The target was a DUF6841 domain-containing protein from Flavobacteriaceae.

Target sequence: MKKLILLLQFIIFLSCDSTSDLKVDNAIEQTFSNYVEYWSEGDFDKIVNEIYGVPFVLYAQEITMVMNTEKEVKDFLISAFETLDSNNYGYSIRNKWEHFKSDENLSIIEMNFTRYLKDSTIMGANQRSTSYILRKYNGNHKIIGMIPHTPISE

Starting minibinder sequence: ESLLEQLLSEEEYEELIEELKETYEEYKDELSDEELAEALTDVAASYIGDDAYVGELAFFFSKQVGDIKENGGAEDMEKVVKAAAEILDAM

All structures and binding effects described here were predicted by computation, not measured.

## Candidate 1: F59Y and Q64L

Substitutions F59Y and Q64L, in binder helix 4, left predicted affinity about the same. Y59 retained the phenylalanine's contacts with target M65, D75 and F76 and added a hydrogen bond to the E72 backbone, while L64 reached target M65 as well as I63. The extra contacts brought no evident benefit, and the starting sequence remained the working design.

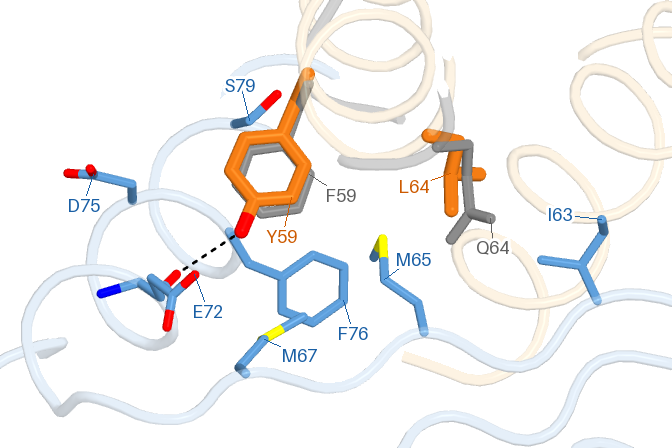
F59Y and Q64L near target I63, M65, E72 and F76, with old side chains gray, new ones orange and target residues blue. The close-ups each come from a single predicted structure, whose polar contacts are dashed; the text goes by what most predictions agree on, which may be fewer bonds.

## Candidate 2: K63M and D67E

Together, K63M and D67E in helix 4 were expected to enhance affinity. Binder K63 had touched target M65, hydrogen-bonded to the V66 backbone and formed a salt bridge with E72. Methionine gave up the polar bonds and lay against target M65, M67 and E72, plausibly a better match for this methionine-rich surface. Binder position 67 made no persistent contact before or after, although neither substitution was tested alone. Both entered the working design.

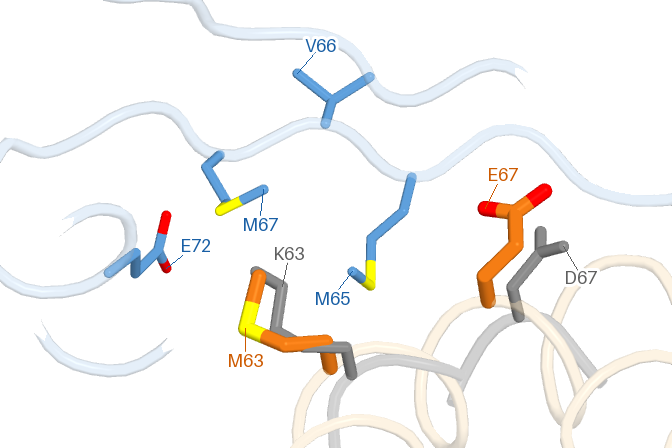
K63M and D67E, shown with target M65, V66, M67 and E72.

## Candidate 3: F59M and A90S

With F59M in helix 4 and A90S in helix 5, predicted affinity fell. M59 still met target D75 and F76 but lost M65. Like alanine, S90 touched target P148 and bonded to T130 through its backbone. The contacts thus cast more suspicion on F59M without separating the effects, and neither substitution was kept.

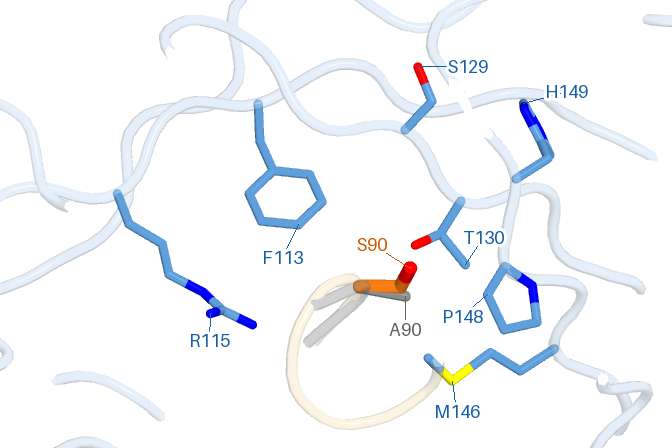
A90S beside target T130 and P148.

## Candidate 4: F59M

F59M alone was predicted to impair binding. The ring had spanned target M65, D75 and F76, whereas methionine reached only F76, and binder M63 also lost contact with target E72. A narrow, flexible side chain probably covered this patch less well than an aromatic ring, so F59 stayed.

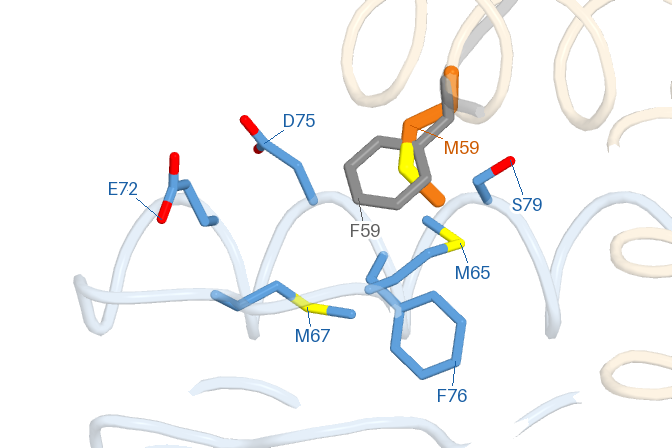
F59M among target M65, D75 and F76.

## Candidate 5: E86D

The candidate carrying E86D in helix 5 was expected to be a much weaker binder. Glutamate had rested against target A60 and Q61 and hydrogen-bonded to the Q61 backbone, but aspartate only grazed Q61 and P148. Because the charge was unchanged, the likely cause was a side chain too short to reach this target loop. E86 was retained.

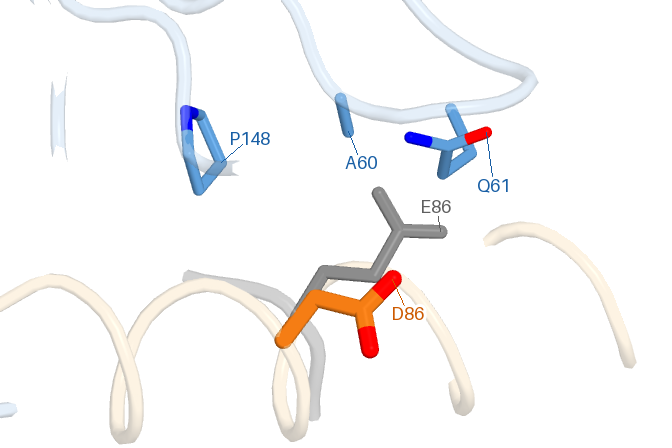
E86D next to target A60, Q61 and P148.

## Candidate 6: A90L

Predicted affinity fell sharply with A90L, at the end of helix 5. Leucine kept contact with target P148 and added H149, but the backbone hydrogen bond to target T130 disappeared, as did the salt bridge from binder D89 to target R128. The added bulk may have pushed the helix end away from its polar partners. The substitution was discarded.

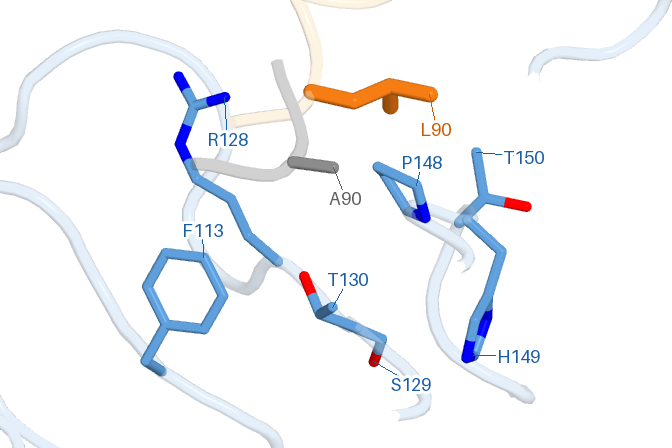
A90L with target R128, T130, P148 and H149.

## Candidate 7: E56Q and F59L

The helix 4 pair E56Q and F59L was expected to reduce affinity. Q56 preserved glutamate's hydrogen bonds to target S79 and the A80 backbone and engaged S79 further. L59, however, lost target M65 and D75 and held only F76. The resemblance to F59M suggested that removing the ring was again costly, though E56Q could have contributed. Neither was adopted.

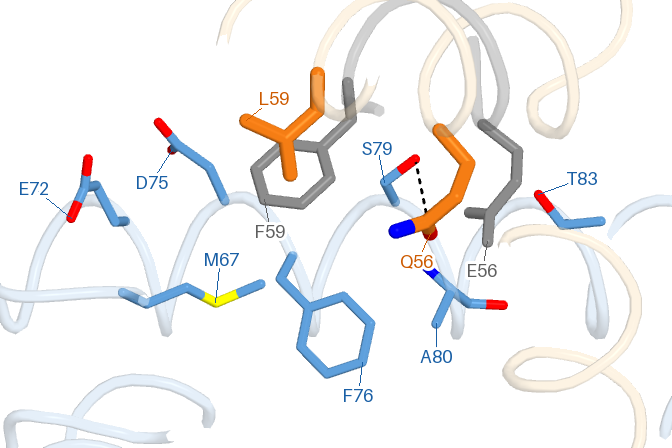
E56Q and F59L facing target D75, F76, S79 and A80.

## Candidate 8: L3F

L3F, in helix 1, had no clear effect on predicted binding. Leucine had touched target N87, and phenylalanine extended to L84 and M123 as well. The contacts did not explain why this broader coverage brought no gain, and the working design kept L3.

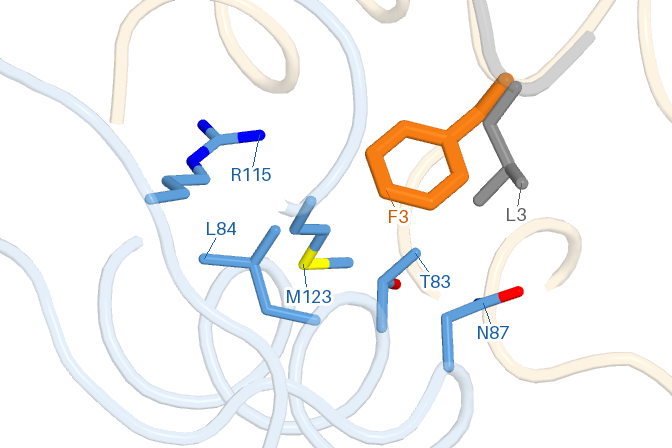
L3F near target L84, N87 and M123.

## Candidate 9: E56F

Predicted affinity rose with E56F in helix 4. Glutamate's hydrogen bonds to target S79 and the A80 backbone gave way to a ring lying across F76, S79 and A80. Nearby, binder F59 gained target M67 and E72, and binder F60 gained target F76. The new ring probably extended the nonpolar cluster around F76 while avoiding the cost of partly burying a charge. E56F joined K63M and D67E in the working design.

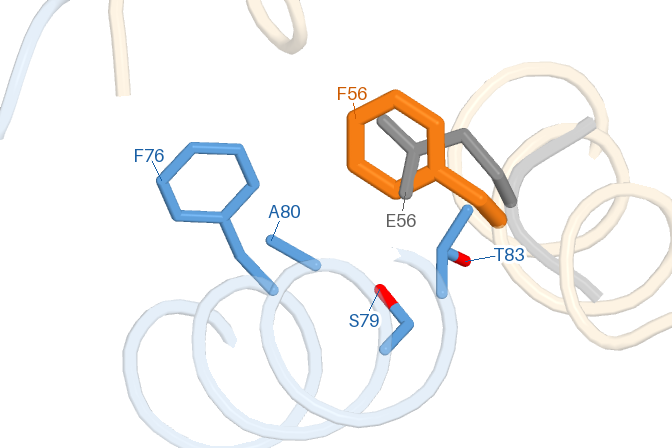
E56F against target F76, S79 and A80.

## Candidate 10: I87F

I87F, in helix 5, was predicted to impair binding. Phenylalanine maintained isoleucine's contacts with target L58, F76 and P148 and added Y59, A60 and M146. Contacts alone therefore did not account for the decline, although the larger ring may have crowded the site. I87 remained.

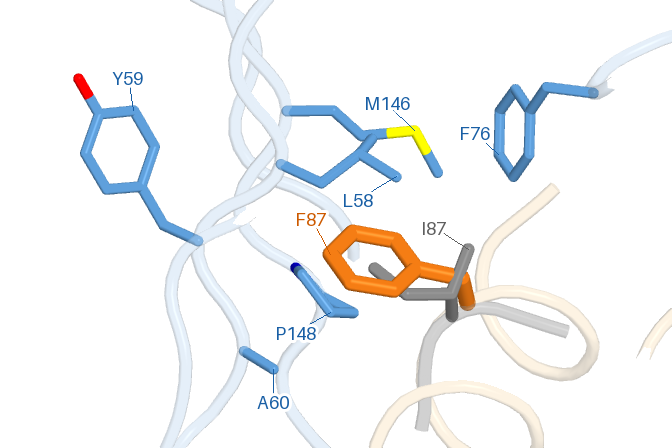
I87F among target L58, Y59, A60, F76, M146 and P148.

## Candidate 11: F56V and K79G

Combining F56V in helix 4 with K79G in helix 5 was expected to reduce affinity greatly. V56 touched target S79 but no longer F76 or A80. Binder K79 had leaned on target E62, whereas glycine scarcely reached E62 or I63. Lost aromatic packing and glycine's tendency to destabilize helices could both have mattered, and the pair was dropped.

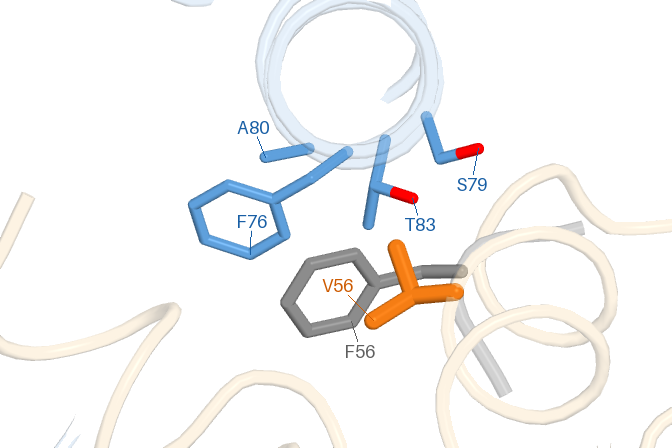
F56V beside target F76, S79 and A80.

## Candidate 12: K79L

With K79L, predicted affinity was essentially unchanged. Leucine preserved the contact with target E62 and added I63, suggesting that this helix 5 position did not need a positive charge despite its acidic neighbor. The working design retained K79.

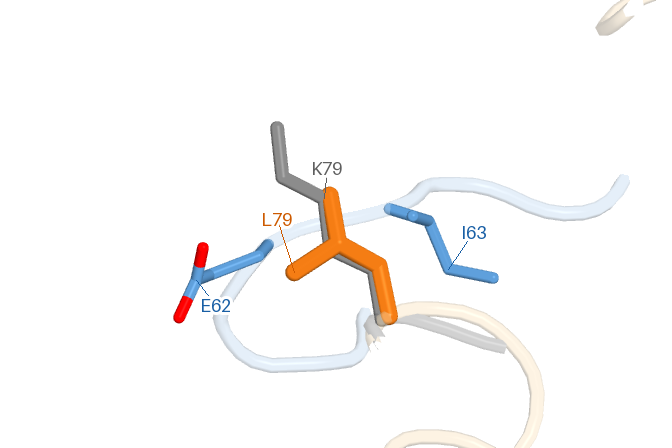
K79L alongside target E62 and I63.

## Candidate 13: F56D

F56D was expected to yield a weaker binder. Aspartate still touched target S79 and formed hydrogen bonds to T83 and the A80 backbone, but it lost F76. Binder L88 also lost contact with target L84. As with the original glutamate, polar bonds apparently did not match the value of a ring here, so F56 was kept.

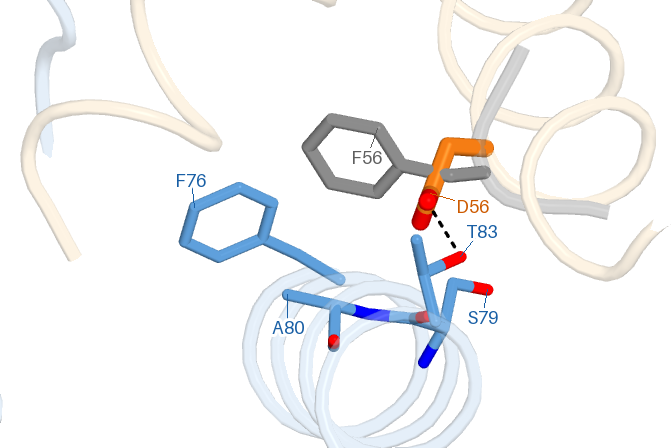
F56D with target F76, S79, A80 and T83.

## Candidate 14: M91R

At the binder's C-terminus, M91R was expected to reduce affinity. Methionine had nestled against target F76, A80 and M146, while arginine instead touched W39 and bonded to R115 through its backbone. A charged side chain was presumably ill suited to the nonpolar site that methionine occupied. The substitution was not carried forward.

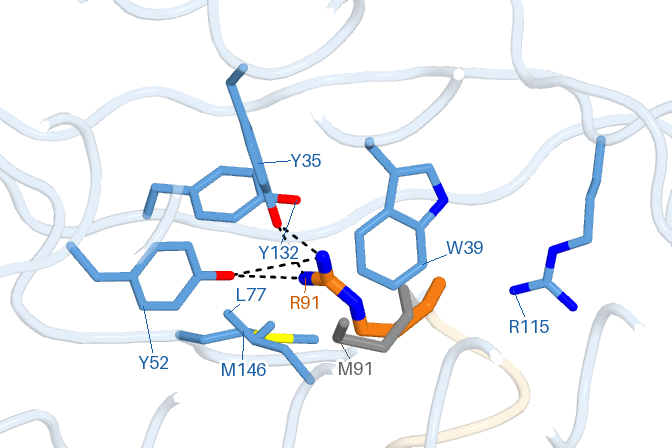
M91R near target W39, R115 and M146.

## Candidate 15: Y53D and I87T

Y53D in helix 4 and I87T in helix 5 together made little difference to predicted affinity. D53 exchanged tyrosine's contact with target T83 for hydrogen bonds to target S86 and N87. Binder T87 held target L58 and F76 but lost P148. The substitutions may each have been neutral or may have offset one another, and neither was retained.

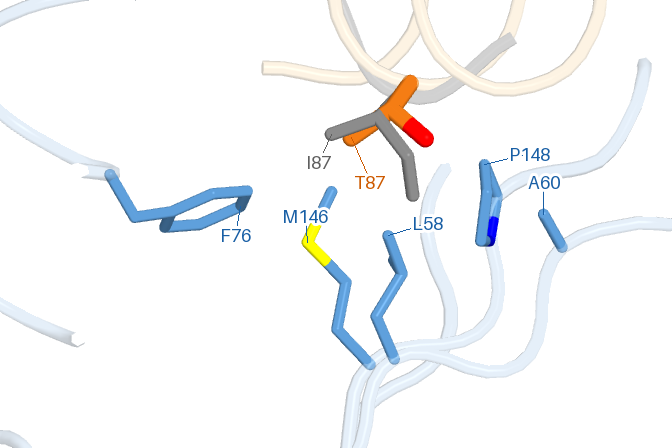
I87T beside target L58, F76 and P148.

## Final design and target preferences

The best design overall was candidate 9, which carried E56F, K63M and D67E and was expected to be a much stronger binder than the starting design. Its interface was predicted with confidence.

Final sequence: ESLLEQLLSEEEYEELIEELKETYEEYKDELSDEELAEALTDVAASYIGDDAYVGFLAFFFSMQVGEIKENGGAEDMEKVVKAAAEILDAM

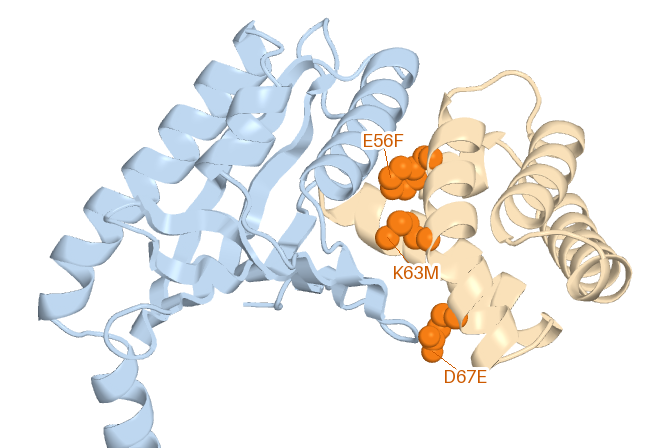
The final complex, with the target pale blue, the binder pale orange and the E56F, K63M and D67E side chains as orange spheres.

The predictions favored broad nonpolar coverage of target M65, M67, F76 and A80 by binder helix 4. Aromatic rings at positions 56 and 59 fared best, supported by F60 and by M63, whose benefit was seen only together with D67E. In helix 5 and the tail, they favored glutamate at 86 to reach the target Q61 backbone, a medium-sized side chain such as isoleucine at 87, alanine at 90 and methionine at 91. Binder L88 and D89 engaged target R115, and D89 also R128, but neither was varied.

Changes to avoid, according to the predictions, were removing the ring at binder position 56 or 59, shortening 86, enlarging 87 or 90, and placing arginine at 91. Positions 3 and 79 tolerated the nonpolar replacements tried, but additional contacts alone did not reliably raise predicted affinity.